# Recognition of a bacterial DUF6285 protein by a minibinder

The target is a bacterial DUF6285 domain-containing protein.

Target sequence: MQDRPTYDELLAAVERFLDEEIVPNSEGARRFHGRVAANVIRIVRRELEREEEQLAGEWAGLDGLLGPAEQPQGRSALRDAIAARTEELCGRIRAGEADSGPFRAAVLAHLRRAVRDKLLVSNPAWLEEKTS

Starting binder sequence: GEEYFSEEISLEQLLKHLGPLQMFLVYYNNYLKAYPGDPEKAKEKAVEKTKELYGEEVAEVSEKFLDARLN

Predicted structure:
């Protein structure tokens, strides 16, 4: 069993406080921003749940586009390496390599997966209207 | 096939701005609650807020992203 409370349970308590106490008892700008804060907490909770699989998927996609590279050990190093390889990809897009042909199709597929991963975290309801 | 975005969006700009796009969508969803029945107003407000917080380039990409889903 996980130690208690888990990070998710701590965040759930904050989310519940925002949803049940702050937002209903606030008006105008405070109410609006209370809702935004609650949604940010939901995003963080989903991100913590999905991060390992999404980082692995993103790395694999970059390997397919740019060629295999040694995957760094450690989550921080992996995030930094993904950012660096993503900038390399951006450079190839700027150079026109994704303007047509099979590389364009592969970049579009990578982008669809990246957008899907962000929607799973930020607004999963949007994905209920799509086939997959 | 563009299931989530149109070819009008720069691929590089979309790839660079996926993070702030999340916040645009949060604001859009909350403005939909503030302006029920007026999704064009909600979009206008979310674009304005995104421009204020993240700049014109992010706001443009976000608006194009949303337009692609709504059409």
């Amino acid at each position: 069993m996980q130690d208690r409370p888990t990070y998710d349970e701590l965040l759930a308590a904050v989310e519940r406080f925002l949803d049940e106490e702050i937002v209903p008892n606030s008006e105008g700008a405070r109410r609006f921003h209370g809702r935004v804060a609650a949604n940010v907490i939901r995003i963080v909770r989903r991100e913590l749940e999905r991060e390992e699989e999404q980082l692995a998927g993103e790395w694999a996609g970059l390997d397919g586009l740019l060629g295999p590279a040694e995957q760094p050990q450690g989550r921080s190093a992996l995030r930094d390496a993904i950012a660096a390889r993503t900038e390399e990809l951006c450079g190839r897009i700027r150079a026109g390599e994704a303007d047509s042909g099979p590389f364009r199709a592969a970049v579009l597929a990578h982008l669809r997966r990246a957008v899907r991963d962000k929607l799973l975290v930020s607004n999963p309801a949007w994905l209920e209207e799509k086939t997959s | 096939g563009e299931e989530y975005f149109s070819e009008e969006i720069s691929l590089e700009q979309l790839l660079k701005h996926l993070g702030p796009l999340q916040m645009f969508l949060v604001y859009y969803n909350n403005y939909l609650k503030a302006y029920p029945g007026d999704p064009e107003k909600a979009k206008e407000k979310a674009v304005e807020k995104t421009k204020e917080l993240y700049g014109e380039e992010v706001a443009e990409v976000s608006e194009k992203f949303l337009d692609a889903r709504l059409n």

Every structure and outcome described here is predicted, and none rests on a binding measurement.

## The N-terminal loop and the first helix

Trial 1 introduces G1S/E2Q into the starting binder and is predicted to be beneficial. At the tip of the binder's N-terminal loop, G1 forms a backbone hydrogen bond to target R112, whereas S1 has no stable partner. Position 2 only grazes that arginine, as either glutamate or glutamine. The contacts do not explain the gain, but both substitutions are carried forward in the running best.

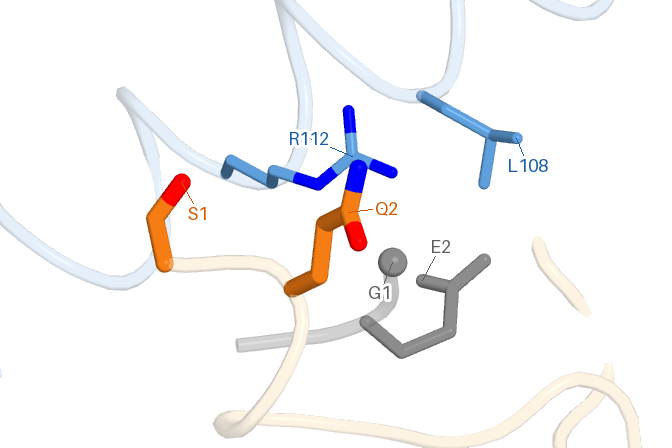
G1S/E2Q beside target L108 and R112, with old side chains in gray, new ones in orange and target residues in blue. These views use one predicted model apiece and draw its polar contacts as dashes; the text counts only contacts that most of the models share.

Trial 2, Q2E/N30L, scores far below the running best. The restored E2 remains at the fringe of target R112. In the binder's first helix, L30 lies against target F32, R35 and V36, just as the asparagine does. A polar amide may suit the charged R35 better than a hydrocarbon, although the reversal at position 2 could also contribute.

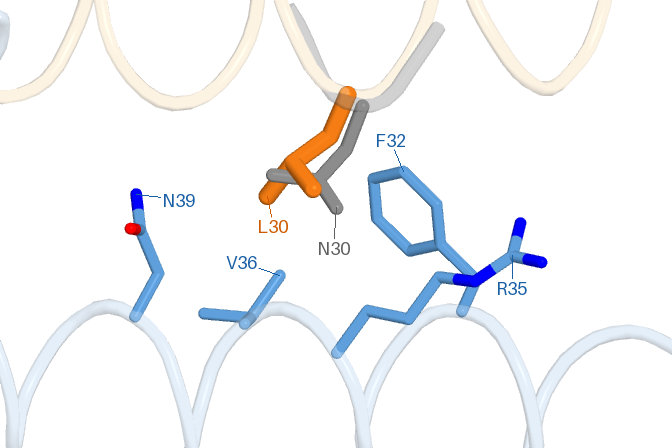
N30L with target F32, R35, V36 and N39.

In trial 3, L11F/R69W is strongly disfavored by the calculation. Binder L11 rests on target L108 and L111, and phenylalanine extends that reach to I93, R104 and V107. In the binder's third helix, W69 keeps the arginine's contact with target W126 and adds L119 and K130. Meanwhile binder Y4 loses target R116 and L127, suggesting that the added bulk shifts the binder at the expense of existing interactions.

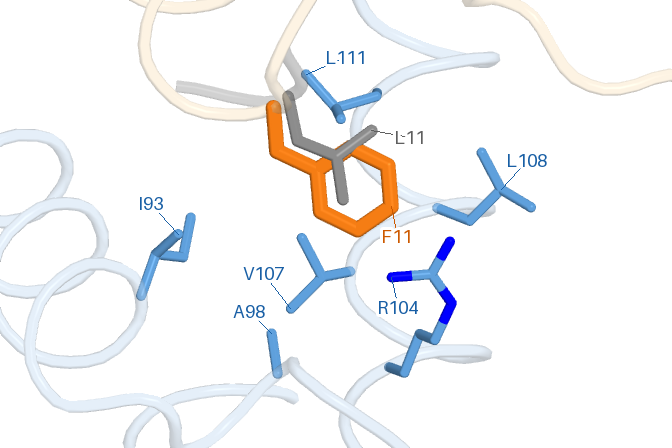
L11F among target I93, R104, V107, L108 and L111.

Trial 4, S1A/Y28V, is predicted to weaken binding greatly. Position 1 stays free of the target, and V28, in the first helix, still meets target W126. Elsewhere, binder Y4, L18 and L25 lose target R116, A114 and N123, respectively. Valine offers less surface than tyrosine and is a poor helix former, either of which might change how the helix sits.

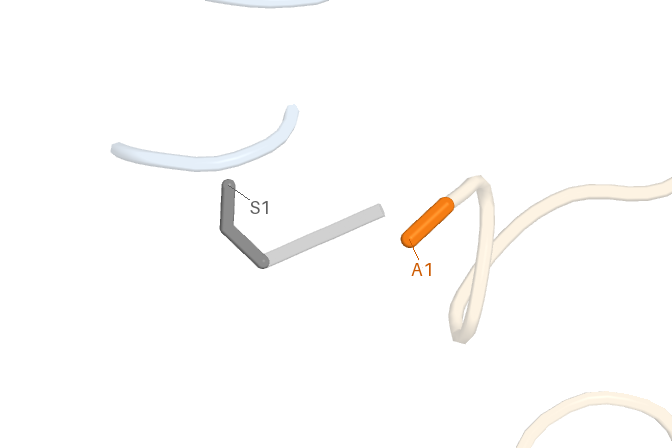
S1A, with the old binder laid onto the new pose and no target residue near enough to draw.

With S1T/F5P, the design in trial 5 is much less likely to bind, by the model. Threonine, like serine, finds no partner at position 1. The ring of binder F5 covers target L108, L111, R112 and V115, and proline gives up this whole patch. The neighboring Y4 also parts from target V115, R116 and L127. Removing an aromatic side chain while constraining the backbone plausibly lifts this stretch of loop off the target.

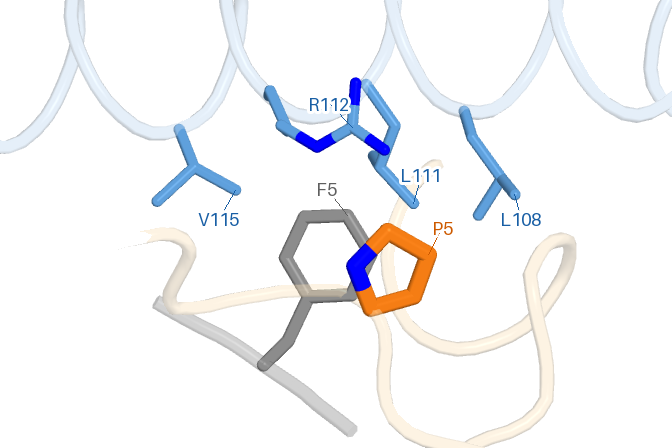
F5P with target L108, L111, R112 and V115.

Trial 6, E12R/L25K, is predicted to be highly deleterious. In the running best, binder E12 touches target C90 and forms a salt bridge with R94, while binder L25 lies against target N123 and W126. The variant cannot be placed reliably on the target, so its contacts are unknown. Repulsion from R94 and the cost of burying a lysine are both reasonable suspects.

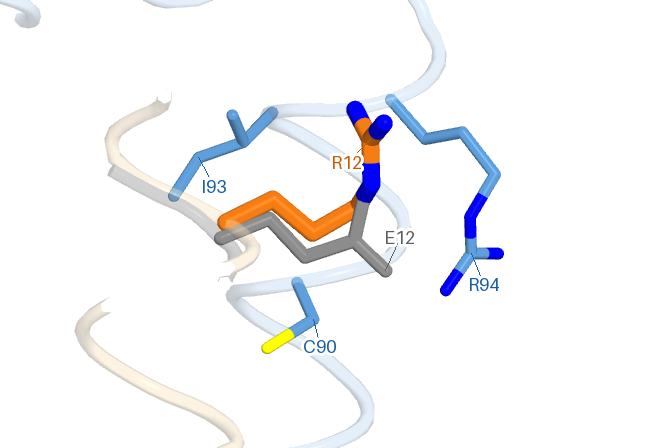
E12R with target C90, I93 and R94.

Y4T/K33I, in trial 7, scores far below the running best. Binder Y4 spans target V115, R116, L119 and L127, whereas the small threonine makes no lasting contact. In the first helix, I33 settles against target R35, which the lysine only brushes. The likeliest reading is that this local gain cannot make up for the lost aromatic surface.

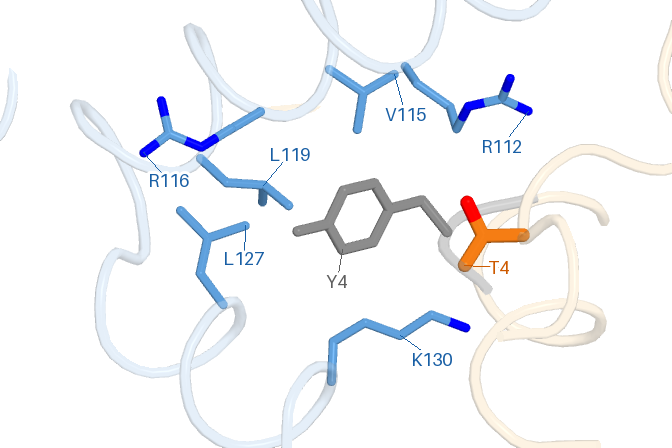
Y4T with target R112, V115, R116, L119 and L127.

## The central helical face and its flanks

Trial 8, E8D/A34Q, is predicted to strengthen binding, and both substitutions join the running best. Neither acid at loop position 8 engages the target, and Q34 only skims target F32, where alanine has no stable contact. Nearby, however, binder N29 and N30 gain hydrogen bonds to target N123 and R35, respectively. The benefit may therefore be indirect, arising from the seating of the first helix, and cannot be assigned to either substitution alone.

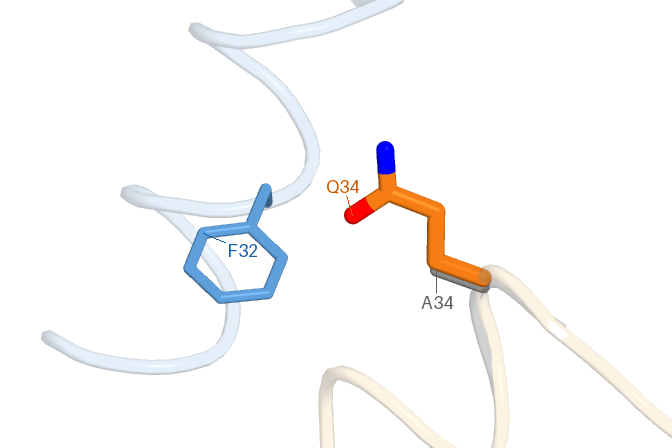
A34Q beside target F32.

The calculation strongly disfavors Q22H/M23L in trial 9. Midway along the first helix, Q22 lies against target K118 and S122. Histidine keeps S122 but exchanges K118 for I43 and V121. Leucine at position 23 scarcely reaches target V40, on which the longer methionine rests, and the hydrogen bond from binder N29 to target N123 disappears. Flexible, unbranched side chains may fit this surface more easily.

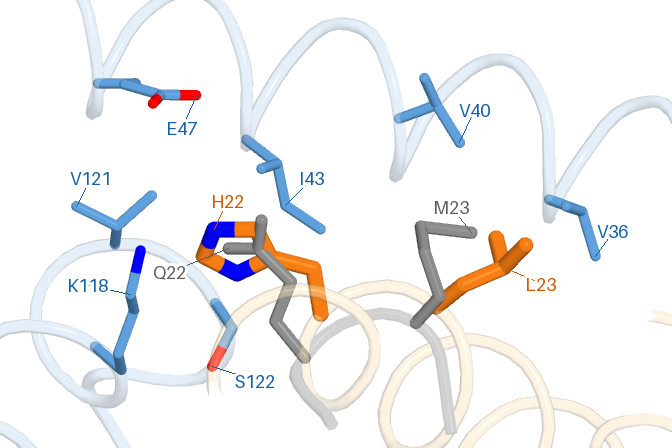
Q22H/M23L with target V40, I43, K118, V121 and S122.

## Around target V115 and W126

Trial 10, Y4E/K64A, scores below the running best. Binder Y4 here contacts target R112, V115, R116 and L127, and glutamate retains only V115. An acid might seem a natural partner for those arginines, yet it forms no salt bridge with them. Position 64, in the third helix, stays clear of the target as lysine or alanine, making the lost ring the more likely cause.

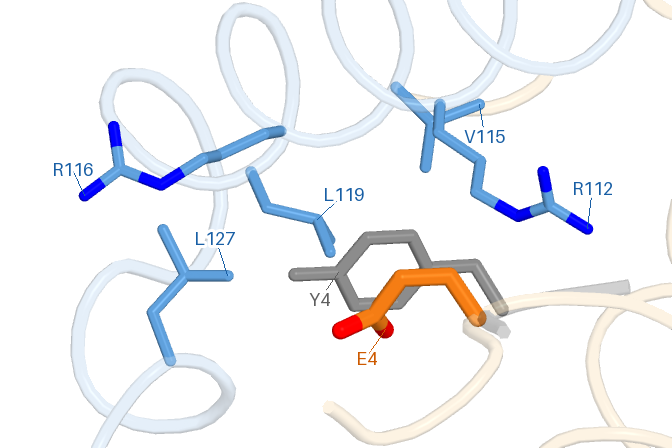
Y4E with target R112, V115, R116, L119 and L127.

Trial 11, Y4E/S10N, is predicted to be deleterious. This time E4 holds none of the tyrosine's contacts, and position 10, just before the first helix, has no target partner in either form. Binder L18 trades target V115 for K118, and binder Y28 gains target W126. These adjustments apparently do not compensate for the changes in the loop.

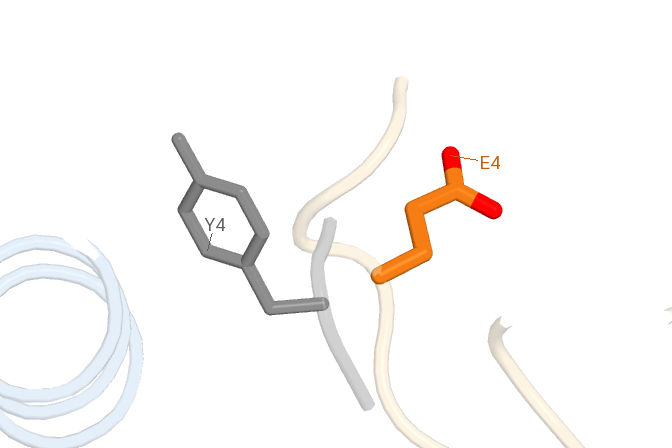
Y4E, with the old binder superimposed on the new pose and no target residue within drawing range.

In trial 12, E7D/L25Y makes the design far less likely to bind, by the model. Either acid at position 7 makes only glancing contact with target R104. Binder L25 rests on target W126, and tyrosine adds L119 and N123, while binder L18 loses target V115 and binder K16 approaches the like-charged target R94. As in trial 3, a larger side chain may gain local contact while disturbing the wider fit.

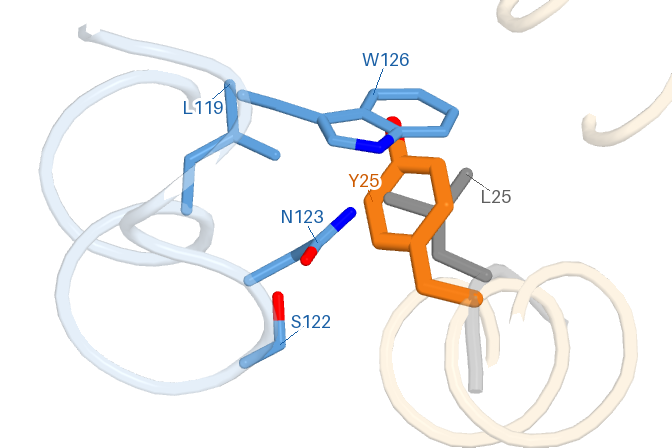
L25Y with target L119, S122, N123 and W126.

Trial 13, Y4E/P20Y, is predicted to weaken binding sharply. The broad contact of binder Y4 shrinks to a faint touch between E4 and target R112, and the adjacent binder F5 loses target L108. Position 20, in the first helix, engages the target as neither proline nor tyrosine. The contacts point mainly to a loosened loop, though they do not show why the penalty exceeds that in trial 11.

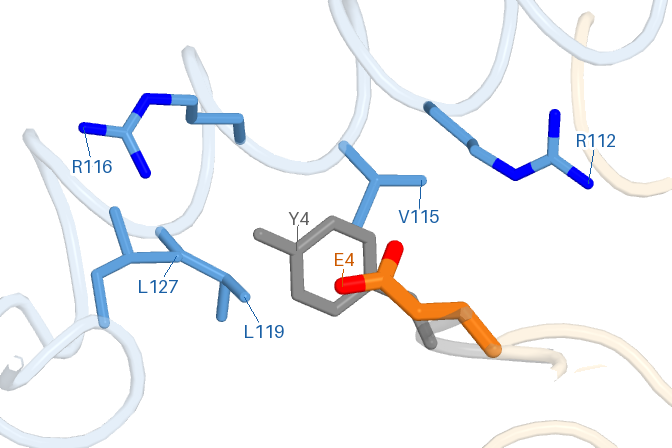
Y4E near target R112, V115, R116, L119 and L127.

Y4E/H17Y is heavily disfavored in trial 14. Glutamate at position 4 keeps only target V115, and neither histidine nor tyrosine at position 17 of the first helix has a stable partner. The size of the drop is unexplained. Still, Y4E has now scored poorly with several different companions, which suggests that this site prefers a broad ring to a complementary charge.

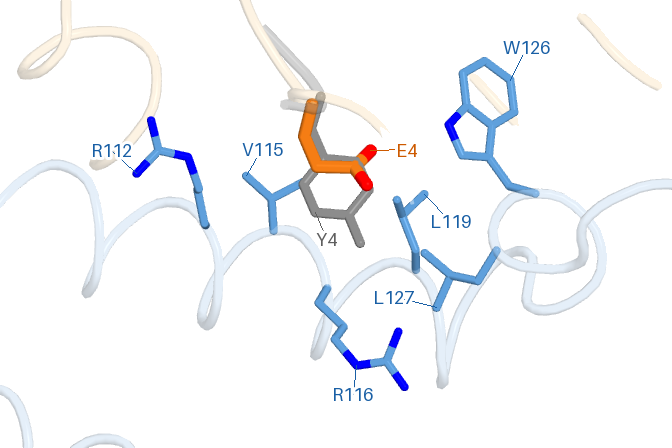
Y4E with target R112, V115, R116, L119, W126 and L127.

## The edges of the interface

Trial 15, S10N/P20Y, scores above the running best and replaces it. Neither position contacts the target before or after. Instead, binder E7 gains a backbone hydrogen bond to target R104, contact with L108 and a salt bridge with R112, although binder N29 loses its bond to target N123. Asparagine can cap a helix, and replacing proline frees a backbone amide, so a change in backbone geometry may reposition the loop. Each substitution appears earlier in a disfavored pair with Y4E, which further implicates the loss of Y4.

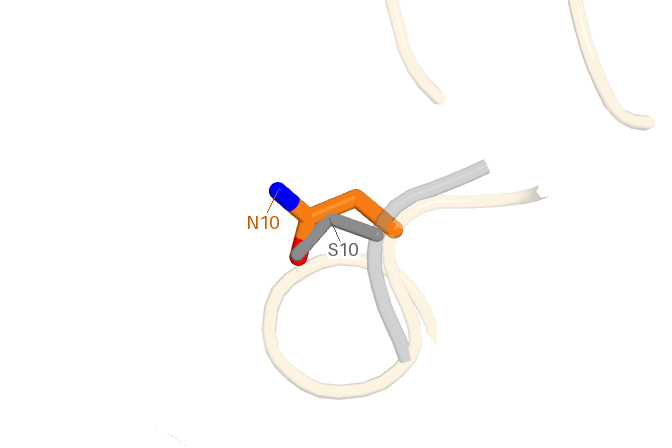
S10N, with no target residue close enough to be shown.

In trial 16, Y4R/N30D is predicted to be severely deleterious. R4 abandons the tyrosine's site on target R112, V115, R116, L119 and L127, and binder E3, F5 and E7 lose interactions too. Binder N30 touches target F32, R35 and V36 and hydrogen-bonds to R35. Aspartate keeps F32 and forms a salt bridge with R35, but loses V36. The new ion pair appears insufficient to offset these losses.

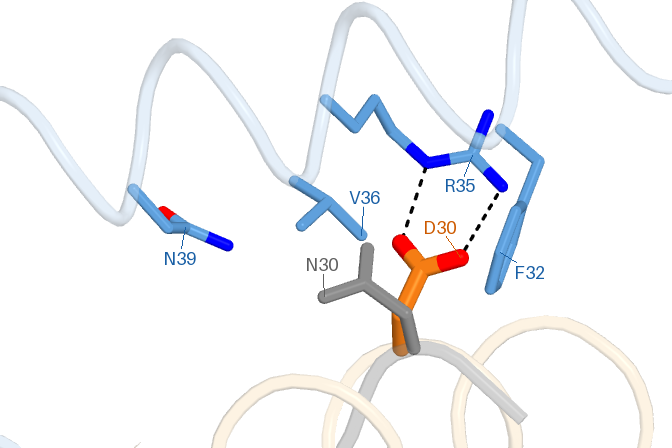
N30D with target F32, R35, V36 and N39.

Trial 17, Y4E/R69F, scores far below the running best. E4 is detached from the target, binder F5 loses target V115, and binder E7 loses target R104 and L108. F69 preserves the arginine's contact with target W126 and extends to L119 and K130, as tryptophan does in trial 3. A ring supplied by the third helix thus seems no replacement for the one in the loop.

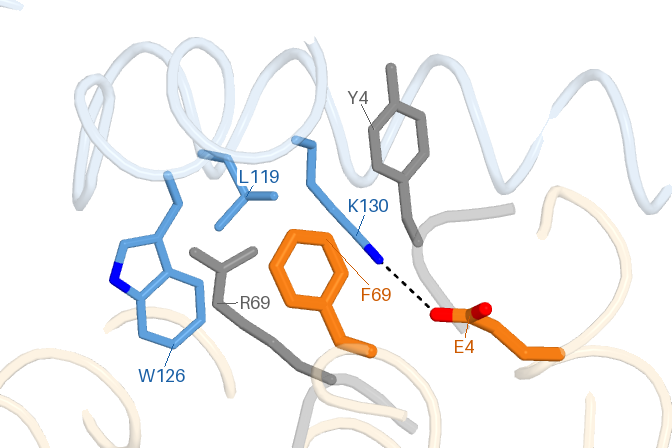
Y4E/R69F with target L119, W126 and K130, the old binder laid onto the new pose.

E12L/R69E, in trial 18, is predicted to weaken binding substantially. Binder E12 lies along target C90, I93 and R94 and pairs with the charge of R94, whereas leucine keeps only C90. E69 still meets target W126, but binder Y4 and F5 lose part of their footing. Together with trial 6, this suggests value in an acid at position 12, although neither trial isolates it.

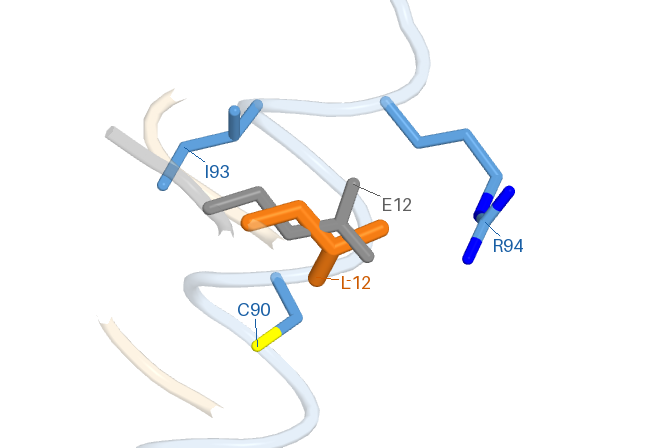
E12L with target C90, I93 and R94.

Trial 19, E3Y/Q22A, leaves the design much less likely to bind, by the model. Binder E3 forms a salt bridge with target R112, and tyrosine finds no partner in its place. Shortening Q22 to alanine preserves contact with target K118 but forfeits S122, and binder F65 loses target W126. Either the missing charge or the shortened side chain could account for the decline.

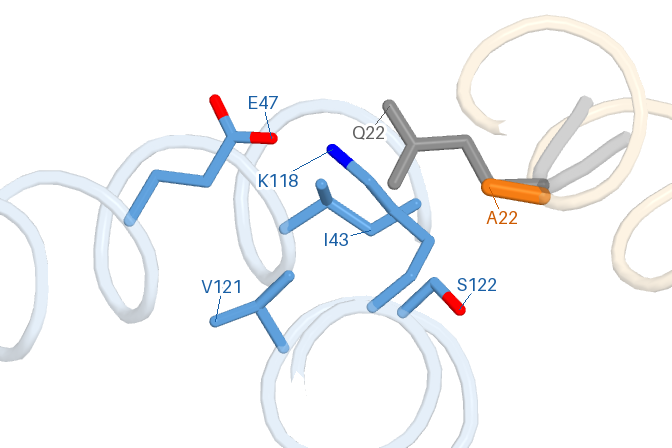
Q22A with target I43, E47, K118, V121 and S122.

## The interface as a whole

The best design overall is that of trial 15, which carries G1S/E2Q/E8D/S10N/P20Y/A34Q. It scores far above the starting binder, and its interface is predicted with confidence.

Final binder sequence: SQEYFSEDINLEQLLKHLGYLQMFLVYYNNYLKQYPGDPEKAKEKAVEKTKELYGEEVAEVSEKFLDARLN

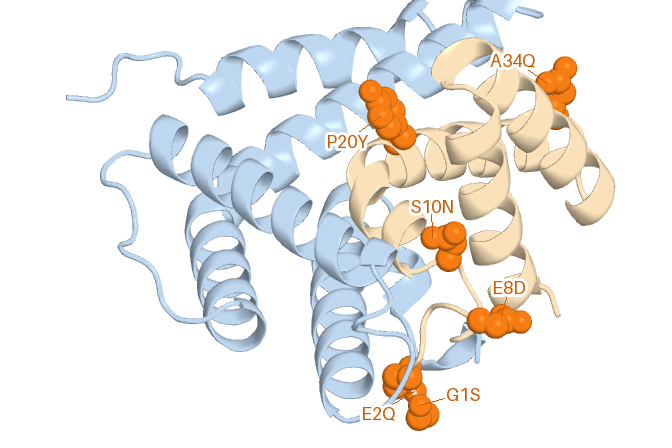
The final complex, with the target in pale blue, the binder in pale orange and the side chains that differ from the start as orange spheres.

The predictions favor a binder that lays the aromatic rings of Y4 and F5 across the target's hydrophobic and arginine side chains from L108 to L127. Because all substitutions come in pairs, preferences at single positions are inferences, with Y4 the best supported. Acids are favored where they form salt bridges: binder E3 and E7 with target R112, and binder E12 with target R94.

Along the first helix, the favored design sets leucines 11, 14, 15 and 18 against the surface around target L111 and V115. It keeps a glutamine at 22 beside target K118 and S122, a methionine at 23 on target V40, and a neutral amide at 30 by target R35. Binder V26, Y27 and Y31 cover the patch at target F32 and V36, while binder L25, Y28, F65, L66 and R69 surround target W126.

The calculation disfavors designs with small or charged residues at binder position 4, proline at 5, or no acid at 12. Designs with new rings at 11, 25 or 69 also fare poorly, despite wider local contact. The favored substitutions all lie at positions with little or no side-chain contact with the target, and leave the aromatic, aliphatic and acidic anchors in place.